# An antibody Fv against the Pam3 baseplate plug protein gp18

Picture an aspartate on an exposed loop, with a glutamate close by along the same chain and a few greasy residues around them. That acidic spot is the most distinctive feature of the site, and any binder settling here has to answer its charge. The target is the gp18 domain-containing plug protein from the baseplate of cyanophage Pam3, and the binder is an antibody Fv. Every structure and outcome below was computed; nothing was measured at the bench.

Target sequence: MQIIPFKEPAQWQEQIELDNQTFVLSFRWNAMNEYWVMDILTRDLVPIILGIKVVANYNLTSQYVNDGKPTGDIVCQNIIGGEGKIQRLDMGEVTELIYYSLGEFA

Starting binder, heavy then light chain: VH: QVQLQQPGAELVKPGASVKMSCKASGYTKSYGLDTWVKQRPGQGLEWIGDIYTKRGTTNYNEKFKSKATLTVDTSSSTAYMQLRSLTSEDSAVYYCARLVVGKRYSYYIEEYWGQGTSVTVSS VL: DIVLTQSPVSLAVSLGQRATISCRASESVFIVYIAYMYWYQQKPGQAPKLLIYRESNLASGIPARFSGSGSRTDFTLTIHPVEADDVATYYCQQRLNGRQTFGGGTKLEIK

The two are predicted to dock like this:
């Protein structure tokens, strides 16, 4: 498994290697509705999955069948066992984004 | 070295209240999930409740909802537990433990325990 | 609430041998891929000490002869090889959905 780094600005993106494939993850805080939104793009910024709501204690990618998505799972996990609602600055403190490779927990 | 400082002992009368502190040393600034645990002599560990020190959000064991109140002083990151309407059943050692929050990009956790406050309820 | 049942209540193990302590949860303590199961060591007159967090992760400063494992509702703490310093009471704890419970404890003695 791999921890996906999270940053404090309300909008940012990062290039990351997941199972030897390069992706761009884009994050923005929806201040009106109070949640983070994640987009998954190719290295060349071609959209793969847009508008993923980041919810703690949930597999964020398992319901998607989009071609080119990461083969594993991106999971948002509360590391202290708390509830699913996330304040903007909770990510990287009480909640983490974790990538699990395919079959890691088969 | 990080340590949680708790008062060593409290002698109190039945029906009174006691308020005890849990203060971190060795940190200048940290948030945590502070867990409070009761242990009577020769007995196991019993969860009272916890408090997230950044926001003061609490969870209680139903058994202790009417007995204990958890609070936090956010300026000093000091957690407090108040026990009310004390009886002999409340005579125990009370531990606090802090799961440190605010270490970004770390799957690993750090948890520190105080040495406990021994509460004795006697007439 | 989730009830944790530890077994055995006590055990005696020879130095250098394997100690196995079980904890059974009354319902699953998993959310997605993480089990919220923790193990503690407590020596007489001392505070509990975290050994294992989230099922199998070794806490900082804990020797590798301690290990944790489990599936669904059945969890184990393994100590191998057992040393004299391991004489203590061991507790499992779950933290699912912010509601914590402890097992009843298992006392380890040297045979």

Numbering simply runs along each chain, not by an antibody scheme. Binder residues carry the prefix H: or L:, and target residues carry none.

The aspartate is D90, and its glutamate neighbor is E93. In the starting design, H:R55 formed a salt bridge with D90 and H:K54 formed one with E93. Nearby, H:L33 and H:L99 rested against I80. H:Y105 lay against P5 and F6, H:Y107 covered M1 and I98, and the light chain's first loop ran along N57, Y58, V75 and Q77. Each design below was compared with the baseline, meaning the best design so far.

## 1. H:Y107→L

The change was H:Y107→L, and the predicted verdict was stabilizing for binding, so this design became the baseline. The tyrosine, in the third heavy-chain loop, had touched M1 and I98. The leucine kept those neighbors and also reached I3, I79 and E96. A likely reason is that a compact, greasy side chain suits a pocket lined mostly by greasy residues.

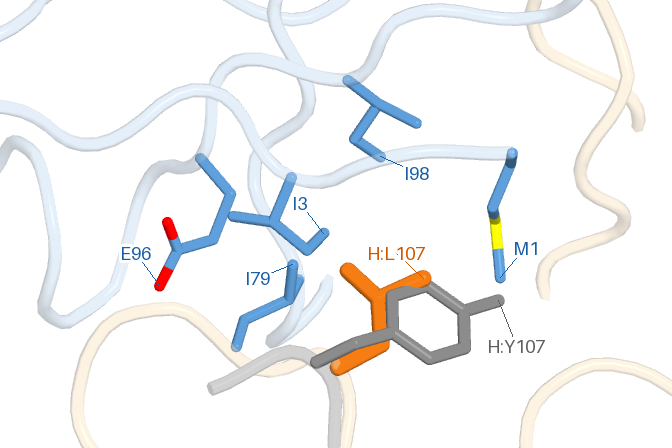
H:Y107→L, with the old side chain in gray, the new one in orange and target residues M1, I3, I79, E96 and I98 in blue. The close-ups each come from a single predicted structure, whose polar contacts are dashed; the description keeps to bonds found in a majority of the models.

## 2. H:R55→Y/H:L99→I/H:Y105→F/H:L107→Y

For H:R55→Y/H:L99→I/H:Y105→F/H:L107→Y, the predicted effect was strongly unfavorable for binding, and the baseline stayed put. H:Y55 exchanged the salt bridge with D90 for a hydrogen bond. H:I99 made only marginal contact with I80. H:F105 gave up P5, F6 and G92 for I3, and H:Y107 lost steady contact with the target altogether. The loss of greasy contact at 107 may have contributed, but four replacements arrived together and none can be blamed alone.

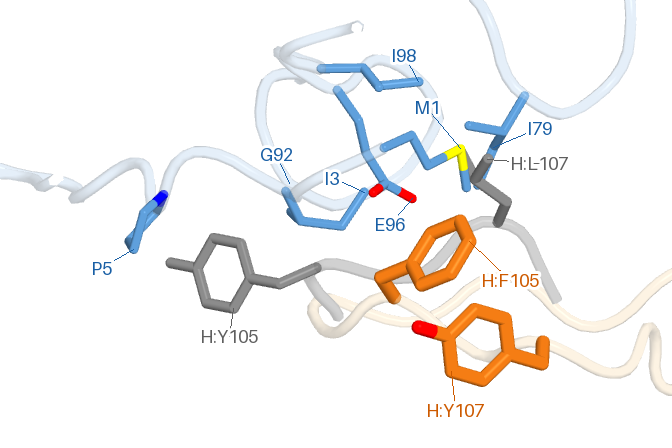
H:Y105→F and H:L107→Y, shown with target residues M1, I3, P5, I79, G92, E96 and I98.

## 3. L:I31→L

On this prediction, L:I31→L made binding no different, and the baseline was kept. The residue sits in the first light-chain loop, where both isoleucine and leucine lay against N57. The leucine's backbone also hydrogen-bonded to Q77, while nearby L:V32 let go of N59. The two side chains are alike in size and greasiness, which probably explains the level result.

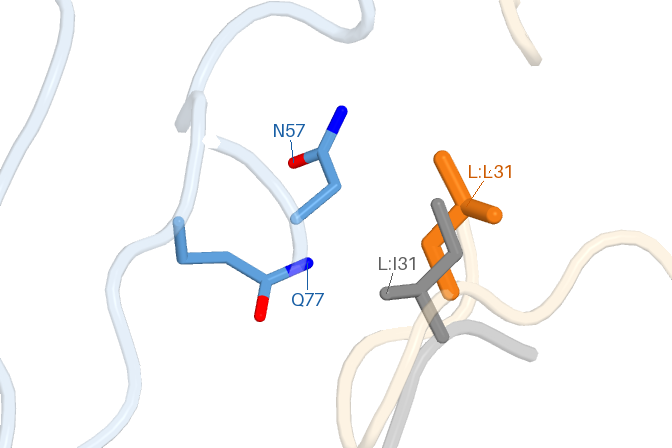
L:I31→L, shown with target residues N57 and Q77.

## 4. H:R55→Y/L:I31→L

With H:R55→Y/L:I31→L introduced, the binder was predicted to be neither tighter nor weaker, and the baseline did not move. H:Y55 lost the arginine's salt bridge with D90 but hydrogen-bonded to it and lay against both D90 and Q87. Meanwhile H:K54 picked up a salt bridge with D90. The acidic loop was still answered by a positive charge, which may be why the exchange cost nothing.

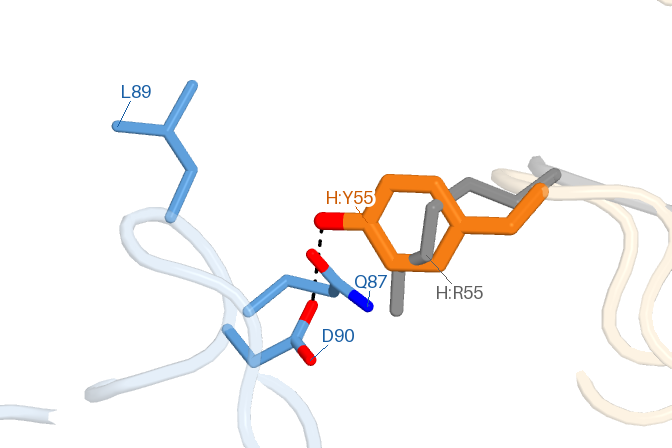
H:R55→Y, shown with target residues Q87, L89 and D90.

## 5. H:R55→Y/H:Y105→G/L:I31→L/L:Y36→F

Carrying H:R55→Y/H:Y105→G/L:I31→L/L:Y36→F, the binder was predicted to be improved in binding relative to the baseline, and it became the new one. H:G105 dropped the tyrosine's contacts with P5 and F6 but kept its backbone hydrogen bonds to G92 and E96. L:F36 gave up hydrogen bonds to Q77 and the backbone of N78, and gained contact with I79 and I80 beside G81. Elsewhere, H:R104 switched its salt bridge from E93 to E8.

The previous design had shown H:R55→Y/L:I31→L to be level on their own. The gain therefore seems to have needed H:Y105→G, L:Y36→F or both, and this design does not separate them.

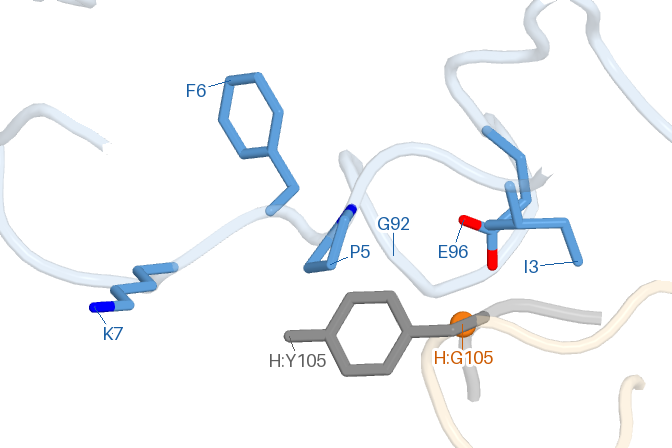
H:Y105→G, shown with target residues I3, P5, F6, K7, G92 and E96.

## 6. H:Y31→E/L:I34→L/L:F36→L/L:R54→S

Given H:Y31→E/L:I34→L/L:F36→L/L:R54→S, the model expected binding to be greatly diminished, and the baseline stayed. L:L34 still rested against Q77, but L:L36 lost I79 and I80 and only grazed G81. L:S54 lost the arginine's hydrogen bond to the backbone of I79, along with its contact there. H:E31 touched nothing steadily. Shorter or smaller side chains at 36 and 54 probably could not cover the same ground, though the shares cannot be divided.

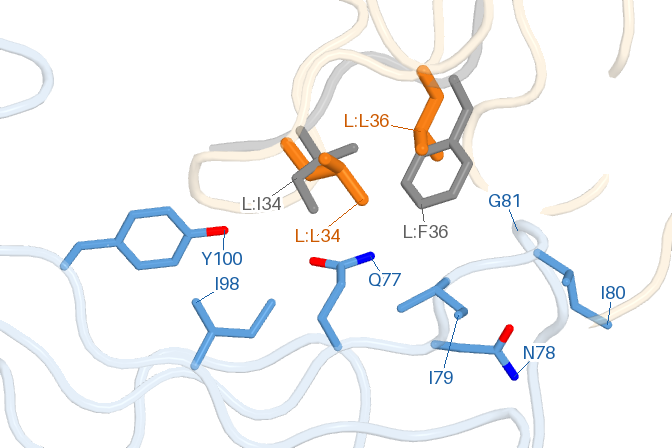
L:F36→L and L:I34→L, shown with target residues Q77, N78, I79, I80, G81, I98 and Y100.

## 7. H:Y31→H/H:Y55→M/H:V101→N/H:L107→K

The change was H:Y31→H/H:Y55→M/H:V101→N/H:L107→K, and the predicted verdict was strongly destabilizing for binding, so the baseline was retained. In that baseline, H:Y55 met Q87 and D90, H:V101 lay against I79, E93 and V94, and H:L107 filled the pocket around M1, I3 and I98. The model could not place the new design reliably on the target, so there are no new contacts to read. Polar or charged groups replacing greasy ones at 101 and 107 are a plausible cause, no more than that.

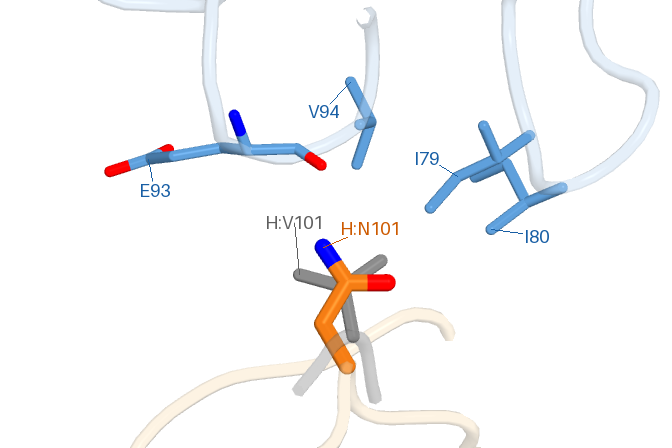
H:V101→N laid onto the earlier design's pose, shown with target residues I79, I80, E93 and V94.

## 8. L:V32→H/L:R95→W

For L:V32→H/L:R95→W, the predicted effect was unfavorable for binding, and the baseline held. L:H32 kept the valine's contacts with N57, Y58 and V75, added N59, and hydrogen-bonded to the backbone of N57. L:W95 settled against G81, where the arginine had made only light contact. L:Y33 lost its contact with D73. On paper the interface looked richer, so the contacts do not explain the result.

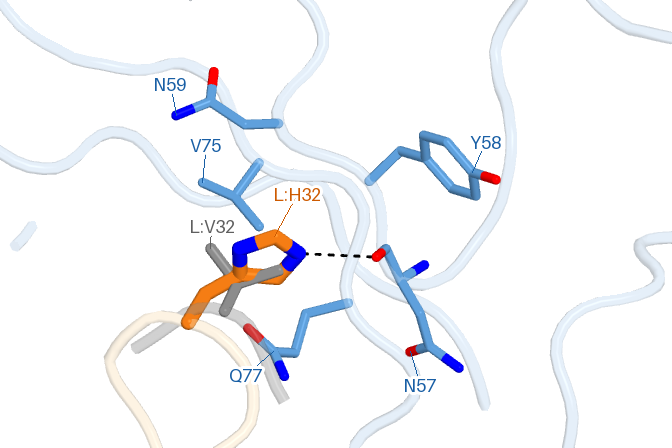
L:V32→H, shown with target residues N57, Y58, N59, V75 and Q77.

## 9. H:Y55→R/H:G105→Y/H:L107→R/L:F36→Y

On this prediction, H:Y55→R/H:G105→Y/H:L107→R/L:F36→Y made binding weaker, and the baseline was unchanged. H:R55 regained the salt bridge with D90, and H:Y105 again covered P5 and F6. L:Y36 recovered polar contacts, including the backbone of N78. But H:R107 kept M1 and I3 while losing E96 and I98, and H:R104 lost its salt bridge with E8. A charged side chain in the greasy pocket at 107 may have hurt, although the other replacements cloud the picture.

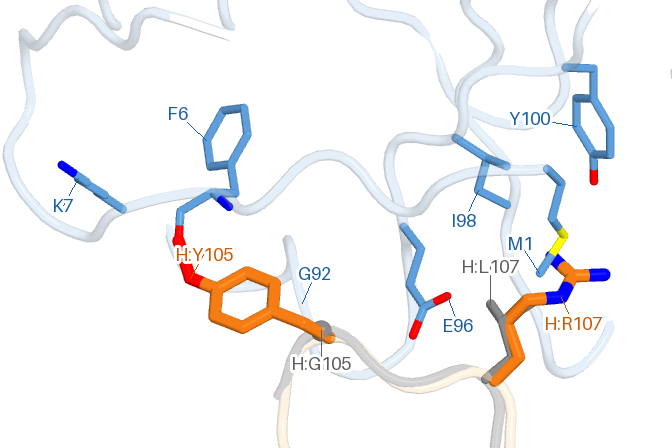
H:L107→R and H:G105→Y, shown with target residues M1, F6, K7, G92, E96, I98 and Y100.

## 10. L:I34→M/L:L96→Q

With L:I34→M/L:L96→Q introduced, the binder was predicted to be tighter, and it became the baseline. L:M34 rested against Q77 just as the isoleucine had. L:Q96 made no steady contact, where the leucine had only brushed G81. L:Y33 also lost its contact with D73. Nothing in these contacts accounts for the gain, and the pair was not tried apart.

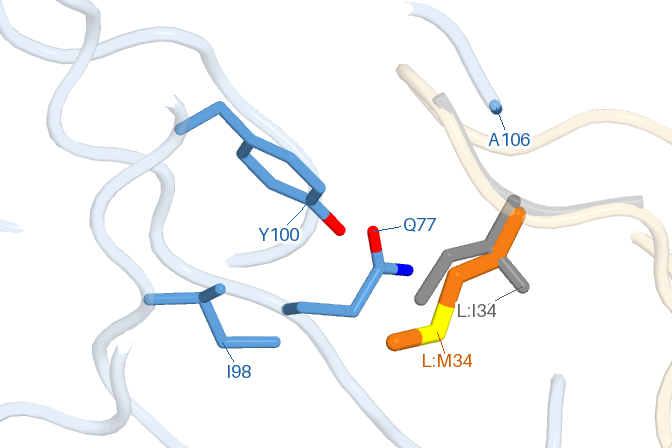
L:I34→M, shown with target residues Q77, I98, Y100 and A106.

## 11. H:V101→P/L:F36→Y

Carrying H:V101→P/L:F36→Y, the binder was predicted to be unchanged in binding relative to the baseline, which stayed in place. H:P101 kept E93 and V94 and exchanged I79 for I80. L:Y36 lost the isoleucines but hydrogen-bonded to Q77 and the backbone of N78. Polar contacts gained may simply have balanced greasy ones lost.

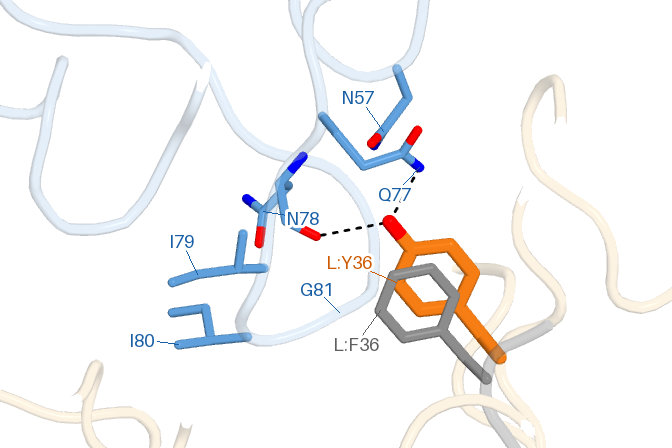
L:F36→Y, shown with target residues N57, Q77, N78, I79, I80 and G81.

## 12. L:Q96→V

Given L:Q96→V, the model expected binding to be unaltered, and the baseline was kept. The glutamine had no steady partner on the target, and the valine only skimmed G81. With so little contact either way, the side chain's polarity probably mattered little.

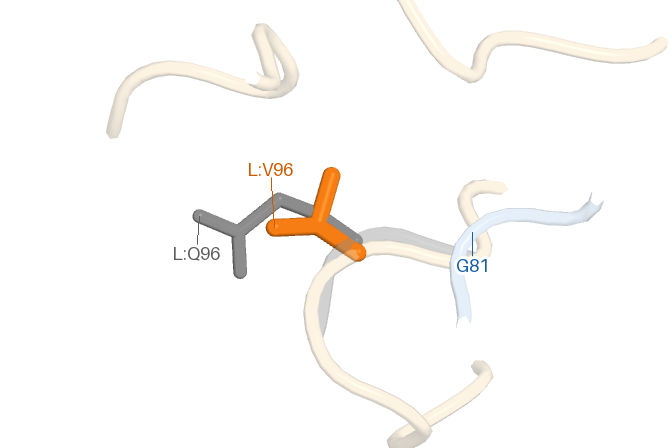
L:Q96→V, shown with target residue G81.

## 13. H:Y31→F

The change was H:Y31→F, and the predicted verdict was neutral for binding, leaving the baseline as it was. Neither ring made steady contact with the target. Nearby, H:Y52 moved from V94 to I80. The tyrosine's hydroxyl had no partner to lose, which fits the level outcome.

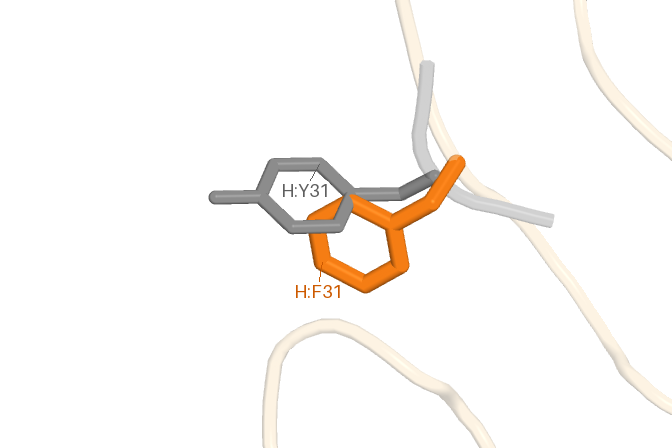
H:Y31→F, with no target residue close enough to be drawn.

## 14. H:G105→V

For H:G105→V, the predicted effect was neutral for binding, and the baseline stayed. The valine touched P5, and its backbone hydrogen-bonded to G92 as well as E96, the bond the glycine already had. L:N97 also formed a hydrogen bond with E83. These additions did not show up as a predicted gain, and the contacts do not say why.

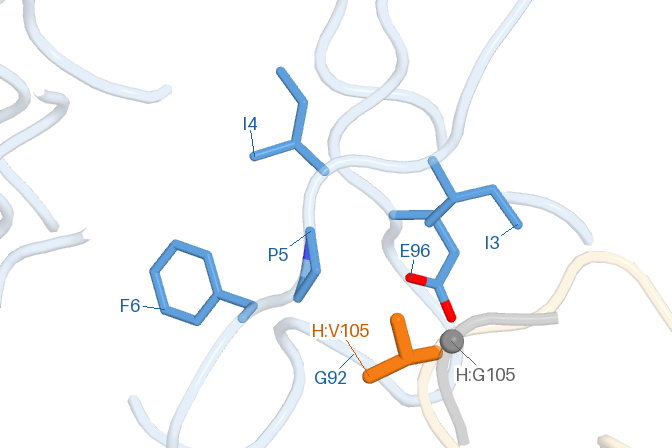
H:G105→V, shown with target residues I3, I4, P5, F6, G92 and E96.

## 15. H:L33→Y/H:K54→L

On this prediction, H:L33→Y/H:K54→L made binding no different, and the baseline stood. H:Y33 kept I80 and added V94. H:L54 lost the lysine's salt bridges with D90 and E93, touching L89 and D90 only lightly. H:Y52 took over the hydrogen bond to D90 that H:Y55 gave up. The new aromatic and polar contacts may have offset the lost charge pairing.

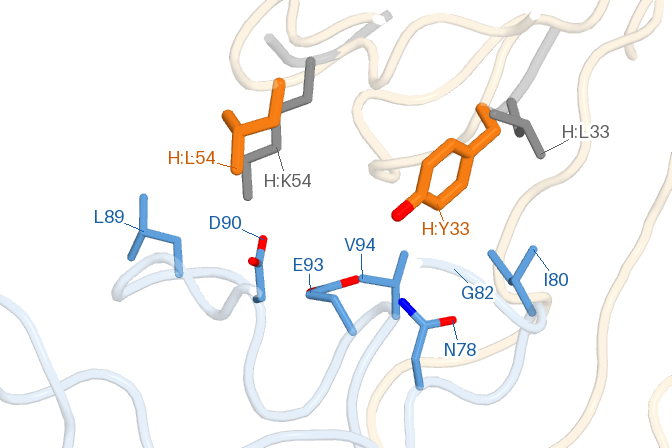
H:L33→Y and H:K54→L, shown with target residues N78, I80, G82, L89, D90, E93 and V94.

## The overall best

The best design was the one that introduced L:I34→M/L:L96→Q on top of the earlier gains. It was predicted to bind far better than the start, from which it differed by H:R55→Y, H:Y105→G, H:Y107→L, L:I31→L, L:I34→M, L:Y36→F and L:L96→Q.

Final binder, heavy then light chain: VH: QVQLQQPGAELVKPGASVKMSCKASGYTKSYGLDTWVKQRPGQGLEWIGDIYTKYGTTNYNEKFKSKATLTVDTSSSTAYMQLRSLTSEDSAVYYCARLVVGKRGSLYIEEYWGQGTSVTVSS VL: DIVLTQSPVSLAVSLGQRATISCRASESVFLVYMAFMYWYQQKPGQAPKLLIYRESNLASGIPARFSGSGSRTDFTLTIHPVEADDVATYYCQQRQNGRQTFGGGTKLEIK

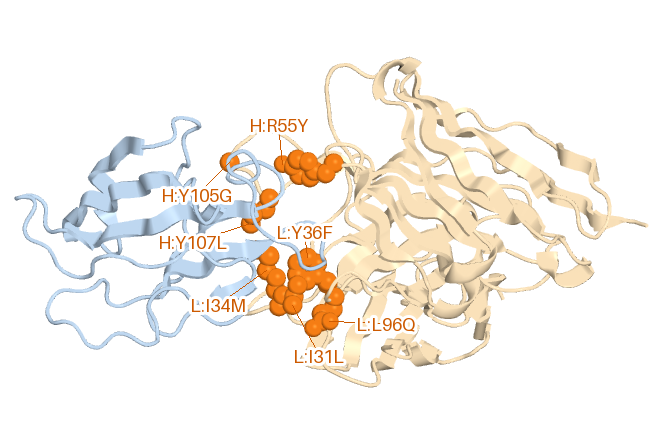
The whole final complex, with the target in pale blue, the binder in pale orange and the side chains that differ from the start as orange spheres.

## What this target wants from a binder

The clearest lesson sat at H:107, where leucine beat tyrosine with nothing else changed. The predictions favored a compact, greasy side chain against M1, I3 and I98. Tyrosine, lysine and arginine there all appeared in designs that fared worse, though always in company.

Around D90 and E93, they favored side chains able to pair with acid. At H:55, tyrosine served about as well as arginine, while methionine appeared only in a failed combination. H:K54 supplied charge, yet its loss was tolerated when H:L33 became tyrosine. H:R104, never replaced, paired with E8 in the final model.

At H:105, a large ring was not needed: glycine and valine came out level. At L:36, an aromatic ring looked safest, with phenylalanine beside I79 and I80 and tyrosine tolerated alongside H:V101→P; leucine appeared only in a failed group. L:31 accepted isoleucine or leucine beside N57. L:M34 came with a gain, but its share was never isolated, and L:96 accepted glutamine or valine.

The things to avoid, on these predictions, were charge in the pocket at H:107 and, less certainly, asparagine at H:101, histidine at L:32 with tryptophan at L:95, and serine at L:54. Extra contacts alone were a poor guide, since several designs gained them without any predicted benefit.